# Reading a minibinder interface on a PD-(D/E)XK endonuclease-like protein

The target is a protein with a PD-(D/E)XK endonuclease-like domain, from the archaeal order Sulfolobales. Its sequence here may cover just one domain, and the binder is a 65-residue miniprotein.

Target sequence: MVLKEIITRRLLDEVADYYPPFEGEYYPSQLWKCLRQQYYERTIPHLSVMKFGGLVLGTVIHDYVADLLKEIEGAKVLSEVPIRIPHPEDEGIVLSGRADDVIVLEVGRQRYVVEVKTIDDLEGALRKGWIPKREHVAQLNVYLRAFPNAKGILLYVDRSDFEMEEFEVNYDPQLFKETLDRAKTLHNALKNKILPEPEAKLNQEMSWNCRICPFASICERDSKNNRAYQGDQGAQSAQTRTASIVKNS

Starting binder: MSDDEFTPEQLRRQFEDLIASNDEDLIKQFLDDDEEDTEESWKEAEEELEEFFKEFFEDYFDDLE

Predicted structure:
């Protein structure tokens, strides 16, 4: 297998740049996903070719959209713009991310921050009222905090036929505060080594996350072990050591 | 709202930090595809990146007025 091995190695190399972030550094793209999943992502090594393939396909569409935007006459476009926003109340926390595209139009001097999201069935999502998703709005909202003169655009692109739909987003300070609170919750969970509640299992609006969660099996075992096992272990501190062995299976 | 707002000084510092980072991925976006990667073309691209942010943030920088 000449080409398959070369291509697979290339894909793995590209994903290797997605190390678990340093403690205290949190991504707006992840803060409105299930926080237990985010805890697992940072504490359990996980690698999947299928997951990485989806990331690569999303990157290709983002790059193509950026190229198209840069061809617009009368527009200046900068892509993959890094943003770092320190938490105002906890210097151990920073929100870190990259805005997909930042645009200045000559006419009217209108400024945009664009977040591109790929989707499998745009028509279905529109019909069912599933988009714009709050997690996507919240991610873009963080970027708008750094660009207060800009309007946000959430651009959904159907990966099968390139149909598109856009939603305008204005900066929402309350949503930003909630995003900071979520970062602090995850930070404290990691710092204290306390497994967060299985948020997506408990919240009907997030329940679809469990369908695609790579940690579903571990989450189920941890939920069972916490109820039955911690009760016994809490009474005998010496047996607390065996609980970590169970989590690694 | 005012509790959560970037001040002009914070925006200036963010802009200055971004420029000072010498982020190659940003700078090269202002290099033409067939332009040579020389010291001169790179410096021109750096100036274009700086000008982009000055134009983007003109309401917050005195030298853009």
């Amino acid at each position: 297998m000449v080409l398959k091995e070369i291509i697979t190695r290339r894909l793995l190399d590209e994903v290797a740049d997605y190390y678990p972030p340093f403690e205290g550094e949190y991504y707006p793209s992840q803060l409105w996903k299930c926080l237990r999943q985010q805890y697992y992502e940072r504490t359990i090594p996980h690698l999947s070719v299928m997951k990485f393939g989806g990331l690569v396909l999303g990157t290709v569409i983002h790059d193509y959209v950026a190229d198209l935007l840069k061809e617009i006459e009368g527009a200046k476009v900068l892509s993959e713009v890094p943003i770092r926003i320190p938490h105002p109340e906890d210097e151990g926390i920073v929100l870190s991310g990259r805005a997909d595209d930042v645009i200045v139009l000559e006419v009217g001097r209108q400024r945009y921050v664009v977040e591109v999201k790929t989707i499998d069935d745009l028509e279905g999502a529109l019909r069912k009222g599933w988009i714009p998703k709050r997690e996507h709005v919240a991610q873009l909202n963080v970027y708008l905090r750094a660009f207060p003169n800009a309007k946000g655009i959430l651009l959904y692109v159907d990966r099968s036929d390139f149909e598109m739909e856009e939603f305008e987003v204005n900066y929402d300070p309350q949503l930003f505060k909630e995003t900071l609170d979520r970062a602090k919750t995850l930070h404290n969970a990691l710092k204290n080594k306390i497994l967060p509640e299985p948020e997506a299992k408990l919240n009907q609006e997030m329940s679809w996350n469990c369908r695609i969660c790579p940690f579903a099996s571990i989450c189920e075992r941890d939920s069972k072990n916490n109820r039955a096992y911690q009760g016994d272990q809490g009474a005998q501190s010496a047996q607390t050591r065996t609980a970590s062995i169970v989590k690694n299976s | 709202m005012s509790d959560d707002e970037f001040t002009p000084e914070q925006l200036r510092r963010q802009f200055e930090d971004l420029i000072a980072s010498n982020d190659e991925d940003l700078i090269k976006q202002f290099l033409d595809d067939d332009e040579e990667d020389t010291e001169e073309s790179w410096k021109e691209a750096e100036e274009e990146l700086e000008e982009f942010f000055k134009e983007f943030f003109e309401d917050y920088f005195d030298d853009l007025e």

The site spans strands, helices and loops. In the starting model, binder helices 2 and 3 meet a strand surface around target Leu78, Val102 and Val104, with target Lys70, Lys76, Arg109 and Arg111 nearby. The binder's N-terminal loop and helix 1 reach target Arg145, Ala146 and Pro148.

All structures are computed, and each outcome reflects a prediction about the interface rather than a measured affinity. Every replacement is made in the binder, and each trial builds on the current lead, initially the starting design.

## Trial 1: positions 5 and 56

This trial changes glutamate 5 to tyrosine and phenylalanine 56 to methionine. Glu5, in the N-terminal loop, only grazes target Arg145. Phe56, in helix 3, sits against target Val102, Val104, Arg111 and Phe147.

Think of the pair as a predicted upgrade to binding, and it becomes the current lead. Met56 keeps the same partners, Tyr5 still only grazes Arg145, and binder Phe57 picks up target Pro148. Flexible methionine may fit this largely nonpolar patch more comfortably, but the contacts don't say which replacement helps.

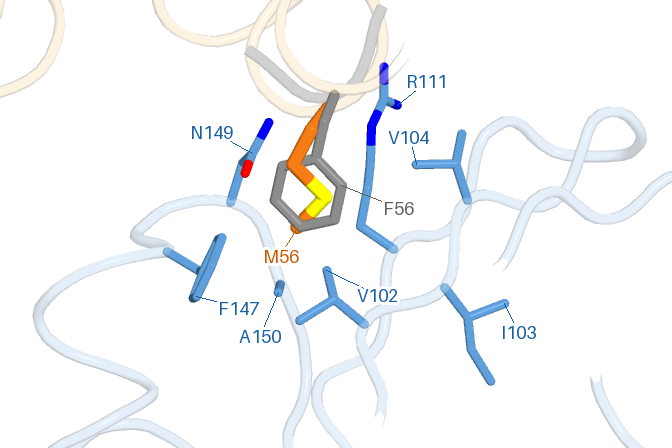
Phenylalanine 56 to methionine beside target Val102, Val104, Arg111 and Phe147, with the old side chain gray, the new one orange and target residues blue. The close-ups each come from a single predicted structure, whose polar contacts are dashed; the text goes by what most predictions agree on, which may be fewer bonds.

## Trial 2: positions 29 and 30

In helix 2, the replacements are glutamine 29 to glutamate and phenylalanine 30 to lysine. Gln29 hydrogen-bonds to target Lys70 and the Ser79 backbone while touching Leu78 and Ser79. Phe30 also rests on Leu78.

This variant is predicted to associate far less readily than the current lead, and no reliable bound arrangement emerges. Glutamate cannot donate a hydrogen bond as glutamine can, and lysine brings charge to a hydrophobic contact. Either could be responsible.

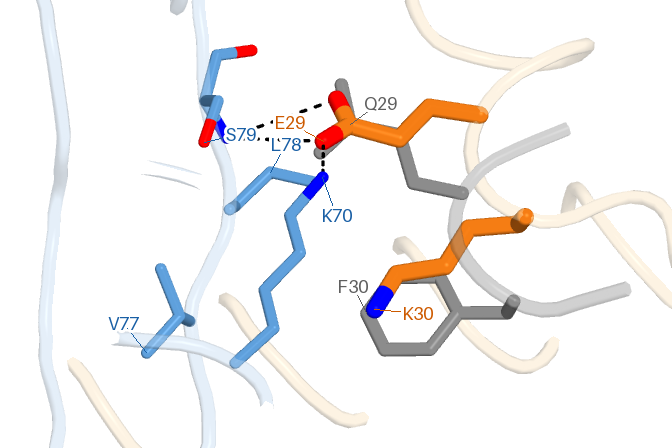
Glutamine 29 to glutamate and phenylalanine 30 to lysine, with target Lys70, Leu78 and Ser79.

## Trial 3: positions 3 and 15

Here the changes are aspartate 3 to asparagine and phenylalanine 15 to tyrosine. Asp3, in the loop, has no consistent target partner, while Phe15, in helix 1, touches target Phe147.

Once these are introduced, the binder is expected to be much weaker. The model cannot place it with confidence. Tyrosine's hydroxyl might be awkward in nonpolar surroundings, though Asn3 cannot be ruled out.

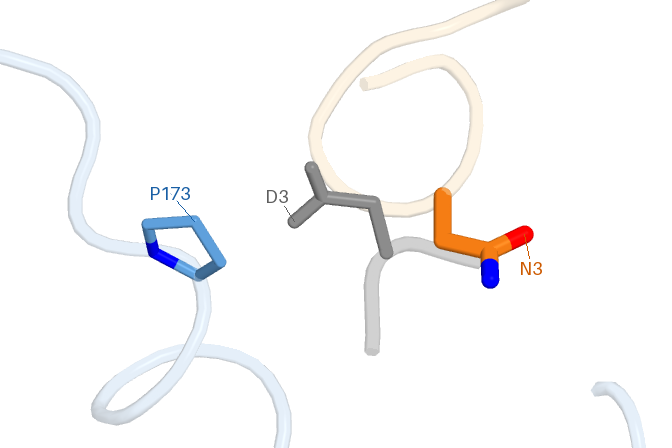
Aspartate 3 to asparagine near target Pro173, with the variant laid onto the earlier design's pose.

## Trial 4: position 3

The single replacement is aspartate 3 to leucine, at a loop position with no lasting hold on the target.

Adding it should make predicted binding tighter, and this variant becomes the current lead. Leu3 settles against target Phe176 and Lys177, and its backbone hydrogen-bonds to Tyr171. Binder Met1 also reaches target Pro88 and Glu89, although binder Phe57 lets go of Pro148. Leucine probably anchors the loop by covering an aromatic ring and the nonpolar stem of a lysine, surfaces poorly suited to aspartate.

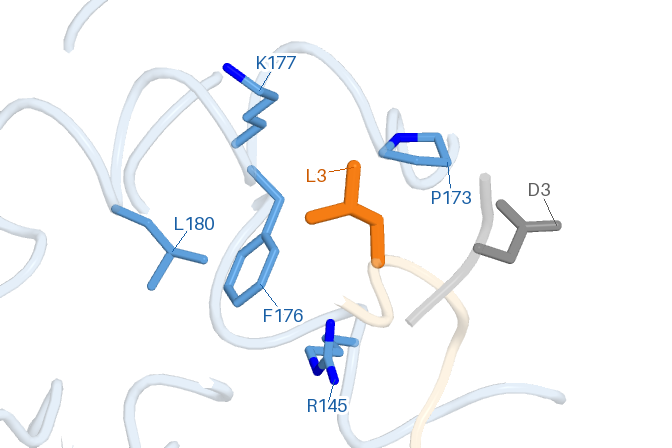
Aspartate 3 to leucine among target Pro173, Phe176, Lys177 and Leu180.

## Trial 5: positions 14 and 53

This trial takes glutamine 14 to tyrosine and phenylalanine 53 to tyrosine. Gln14, in helix 1, hydrogen-bonds to the backbone of target Arg84. Phe53, in helix 3, contacts target Leu78 and Val81.

The pair appears to impair binding in the model. Tyr14 bonds to the backbone of target Pro82 instead, and Tyr53 keeps Leu78 but loses Val81. The shifted bond or the added polarity at position 53 could account for the decline.

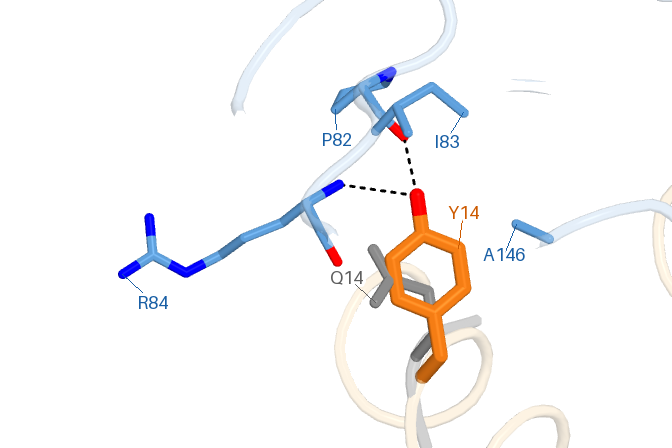
Glutamine 14 to tyrosine near target Pro82, Ile83 and Arg84.

## Trial 6: positions 29 and 58

The replacements are glutamine 29 to valine and glutamate 58 to aspartate. Gln29 links target Lys70 and Ser79, while Glu58, in helix 3, now only brushes target Arg109 and Arg111.

Think of these as a large downgrade to predicted binding. Val29 touches only target Leu78, and both of glutamine's hydrogen bonds are gone. Asp58 gains a salt bridge to Arg109, so the lost polar bonds at position 29 look the likelier cause, though this pair cannot prove it.

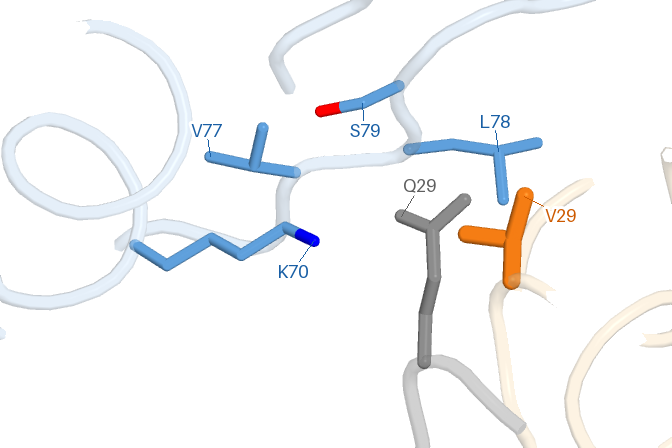
Glutamine 29 to valine beside target Lys70, Leu78 and Ser79.

## Trial 7: positions 49 and 56

Both changes are in helix 3: leucine 49 to methionine and methionine 56 to alanine. Leu49 leans on target Leu78, and Met56 on target Val102, Val104, Arg111 and Phe147.

The variant is modelled to associate much less readily than the current lead. Met49 finds no stable partner. Ala56 touches Val104 and bonds through its backbone to Arg111, but cannot reach Val102 or Phe147. Lost hydrophobic coverage at either position is a plausible explanation.

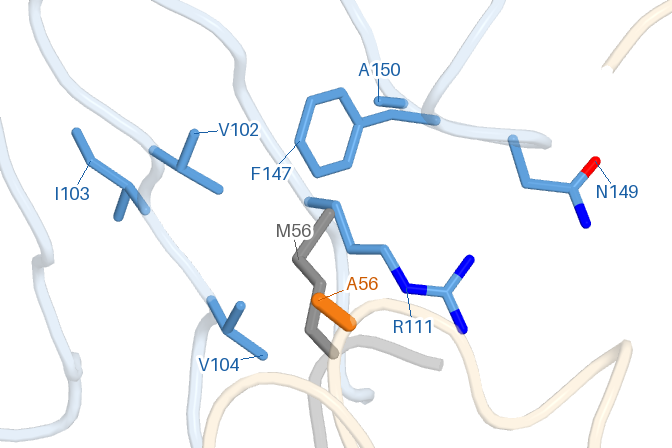
Methionine 56 to alanine near target Val102, Val104, Arg111 and Phe147.

## Trial 8: positions 55 and 60

Further along helix 3, the changes are glutamate 55 to arginine and tyrosine 60 to arginine. Glu55 forms a salt bridge with target Lys76 and a backbone hydrogen bond to Arg111. Tyr60 lies on target Pro148 and Asn149.

Once both arginines are in, the computed binding is far weaker, with no trustworthy model of the complex. Repulsion is a reasonable guess, since this region of the target is already rich in lysine and arginine. Losing the Tyr60 ring may also matter.

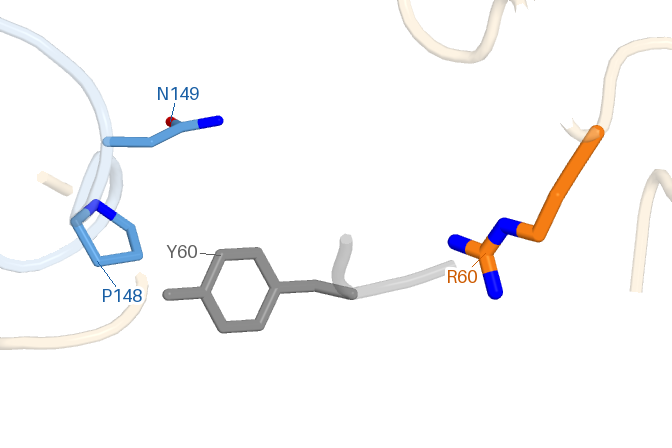
Tyrosine 60 to arginine near target Pro148 and Asn149, with the variant superimposed on the earlier design's pose.

## Trial 9: positions 15 and 57

This trial changes phenylalanine 15 to leucine and phenylalanine 57 to methionine. In the current lead, Phe15 has no persistent target contact, while Phe57, in helix 3, meets target Phe147.

Adding these should, by prediction, make binding much weaker. The binder's placement becomes uncertain. Both new side chains are hydrophobic, so ring shape or bulk may be what is missing, either against Phe147 or within the binder's own fold.

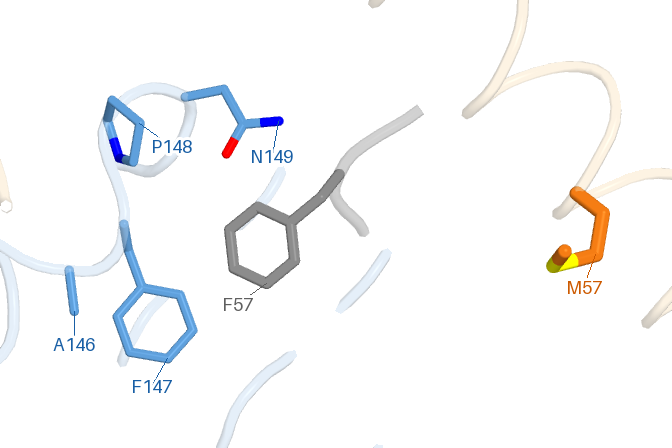
Phenylalanine 57 to methionine near target Phe147 and Pro148, with the variant overlaid on the earlier design's pose.

## Trial 10: position 25

The replacement is aspartate 25 to arginine, at a helix 2 position that makes no regular contact with the target.

It appears to have essentially no effect on predicted binding, and the current lead stays. Arg25 comes close to the like-charged target Arg98, and the N-terminal loop trades some contacts for others. A charge at the rim may be tolerated because it can turn toward water.

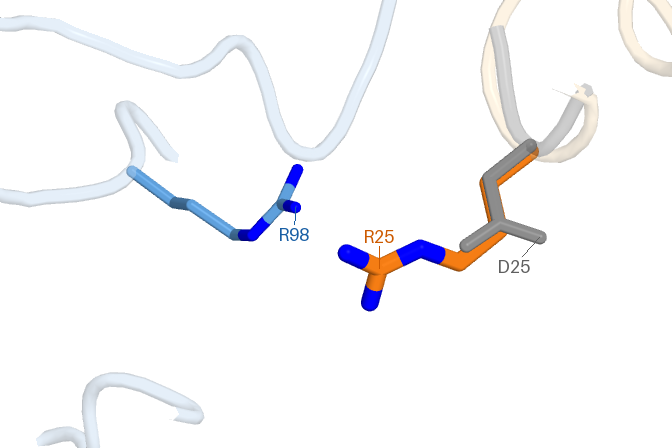
Aspartate 25 to arginine near target Arg98.

## Trial 11: positions 1 and 52

Here the changes are methionine 1 to serine and phenylalanine 52 to leucine. Met1 rests on target Pro88 and Glu89. Phe52, in helix 3, spans target Lys76, Val77, Leu78, Val102 and Val104.

Think of this pair as an expected downgrade to binding. Ser1 has no firm contact, and Leu52 retains only Lys76 and Leu78. Leucine seems too small to bridge the strands as the ring does, but the released N-terminus may share the blame.

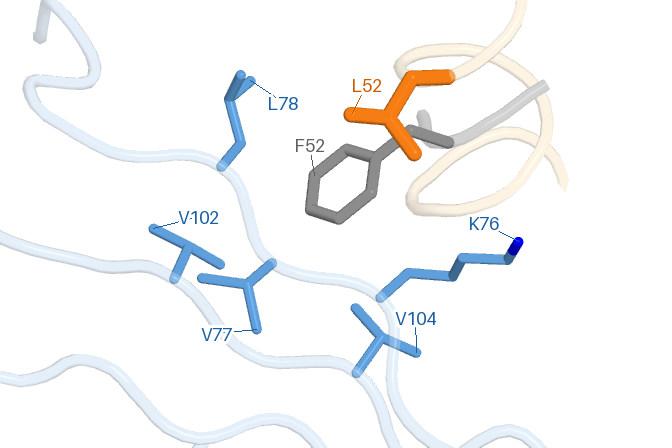
Phenylalanine 52 to leucine beside target Lys76, Val77, Leu78, Val102 and Val104.

## Trial 12: positions 6 and 11

The replacements are phenylalanine 6 to tryptophan and leucine 11 to methionine. Phe6, in the loop, touches target Ile85, Arg145 and Ala146, with a backbone-to-backbone hydrogen bond to Arg145. Leu11, in helix 1, contacts target Ala146 and Pro148.

This variant is predicted to associate less readily than the current lead. Trp6 keeps its partners and adds target Arg84, but Met11 loses Ala146, and binder Gln14 loses its bond to the Arg84 backbone. The larger ring may crowd its neighbours, or methionine may simply fit less well.

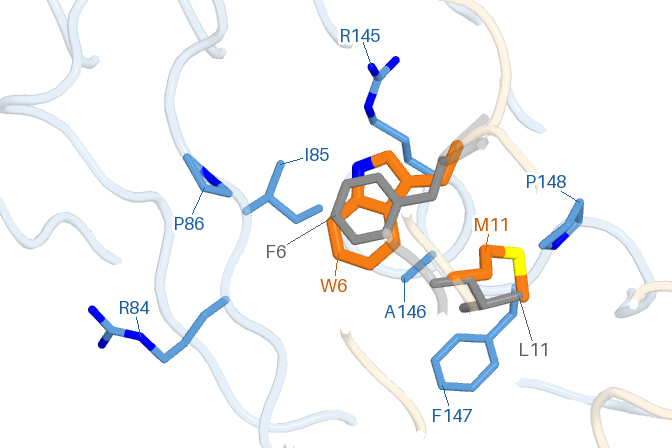
Phenylalanine 6 to tryptophan and leucine 11 to methionine, with target Arg84, Ile85, Arg145, Ala146 and Pro148.

## Trial 13: position 29

This trial changes only glutamine 29 to histidine. The glutamine lies over target Leu78 and bonds to both Lys70 and the Ser79 backbone.

Once histidine is introduced, the binder is predicted to be far weaker. His29 preserves the packing and the Ser79 bond, but not the bond to Lys70. That suggests the reach and geometry of glutamine's amide, which serves both partners at once, matter more than polarity alone.

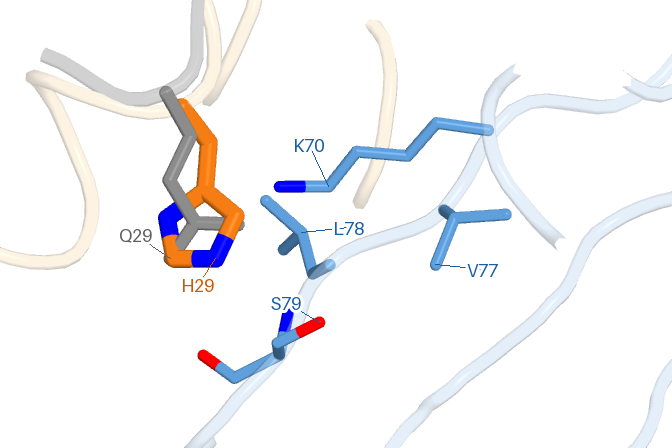
Glutamine 29 to histidine near target Lys70, Leu78 and Ser79.

## Trial 14: position 57

The replacement is phenylalanine 57 to threonine, where the helix 3 ring sits against target Phe147.

Adding threonine should make binding much weaker, according to the model. Thr57 loses Phe147 and only skims target Arg111 and Asn149. A short polar side chain probably cannot replace the aromatic contact, a reading that also fits the methionine in trial 9.

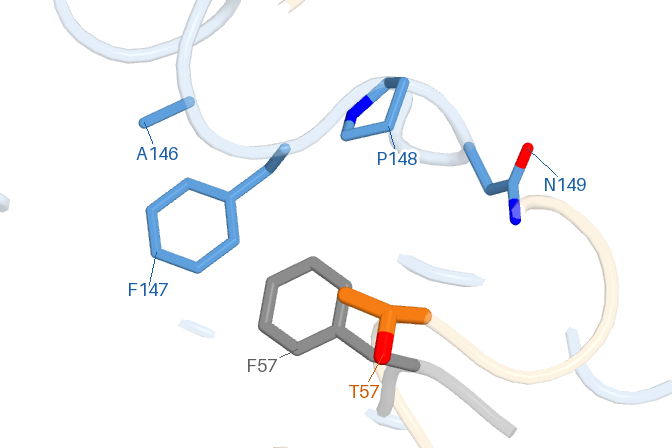
Phenylalanine 57 to threonine near target Phe147, Pro148 and Asn149.

## Trial 15: position 18

Here the change is leucine 18 to alanine. Leu18, in helix 1, rests on target Pro82.

The replacement appears to impair predicted binding severely, leaving no dependable bound model. One listed partner evidently need not mean a minor role. Leucine may seal the interface over the proline, support the binder's helices, or both.

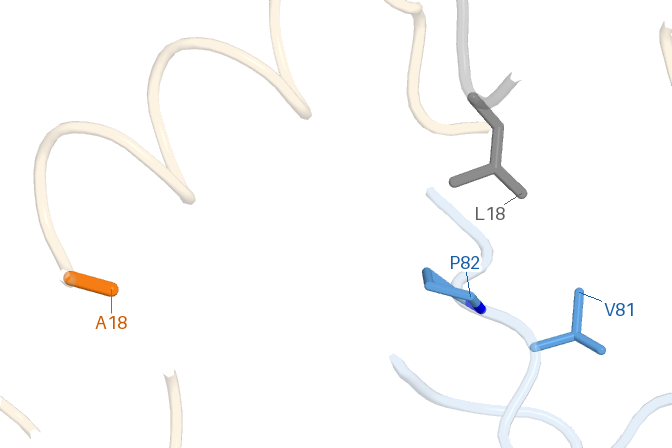
Leucine 18 to alanine near target Val81 and Pro82, with the variant laid onto the earlier design's pose.

## Trial 16: position 29

The replacement is glutamine 29 to proline, at the helix 2 residue that bonds to target Lys70 and Ser79.

Think of it as a major downgrade to modelled binding. Pro29 makes only glancing contact with Lys70 and forms neither hydrogen bond. Proline may also distort the helix, but the common thread with glutamate, valine and histidine is the loss of glutamine's amide.

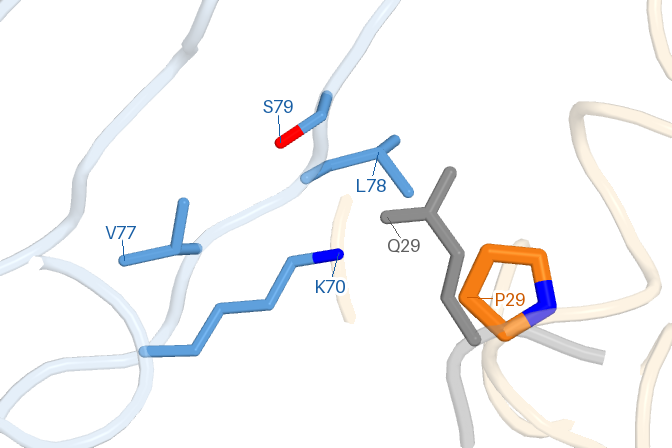
Glutamine 29 to proline beside target Lys70, Leu78 and Ser79.

## Trial 17: positions 2 and 6

In the N-terminal loop, the changes are serine 2 to asparagine and phenylalanine 6 to leucine. Both residues hydrogen-bond through their backbones to target Arg145, and Phe6 also contacts Ile85, Arg145 and Ala146.

The variant is predicted to associate more readily than the current lead, and it takes over. Asn2 and Leu6 keep the same partners, so the contacts don't explain the gain. A smaller side chain may suit position 6, consistent with the tryptophan trial, but neither replacement is tested alone.

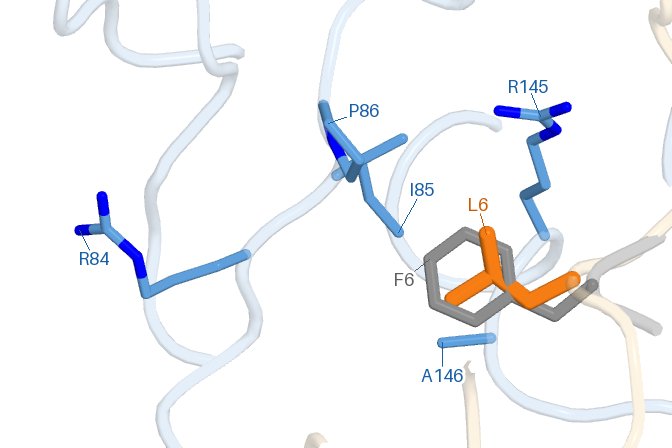
Phenylalanine 6 to leucine beside target Ile85, Arg145 and Ala146.

## What this target wants from a binder

The best design comes from trial 17. It carries serine 2 to asparagine, aspartate 3 to leucine, glutamate 5 to tyrosine, phenylalanine 6 to leucine and phenylalanine 56 to methionine. Its modelled interface is confident, and its predicted binding is far better than the starting design's.

Final binder: MNLDYLTPEQLRRQFEDLIASNDEDLIKQFLDDDEEDTEESWKEAEEELEEFFKEMFEDYFDDLE

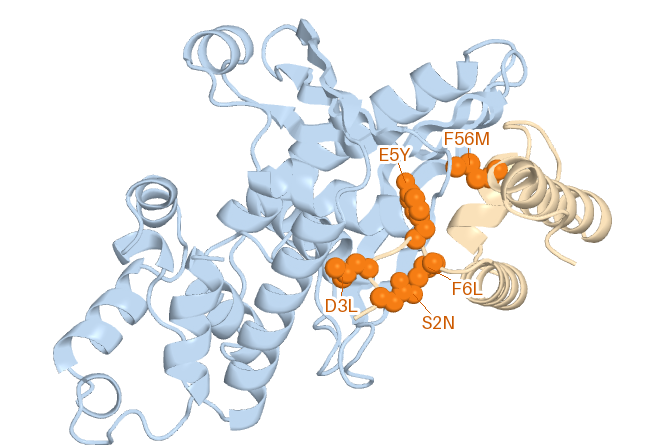
The whole final complex, with the target pale blue, the binder pale orange and side chains that differ from the start as orange spheres.

The predictions favor a hydrophobic anchor in the binder's N-terminal loop, most clearly Leu3 against target Phe176 and Lys177. In the final model, binder Leu6 covers target Ile85 and Ala146, while binder Tyr5 lies along target Leu144, Arg145, Phe147, Pro148 and Tyr171.

In the binder's helices, single replacements support keeping leucine at 18 for target Pro82, an aromatic ring at 57 for target Phe147, and glutamine at 29 for target Lys70 and Ser79. Paired trials, which are less decisive, favor substantial nonpolar side chains at 30, 49, 52, 53 and 56 over the target's Leu78, Val102 and Val104 surface, and an acidic residue at 55 facing target Lys76.

The predictions argue against shrinking the helices' hydrophobic contacts, adding positive charge at the end of helix 3, or replacing Gln29, even with another polar residue.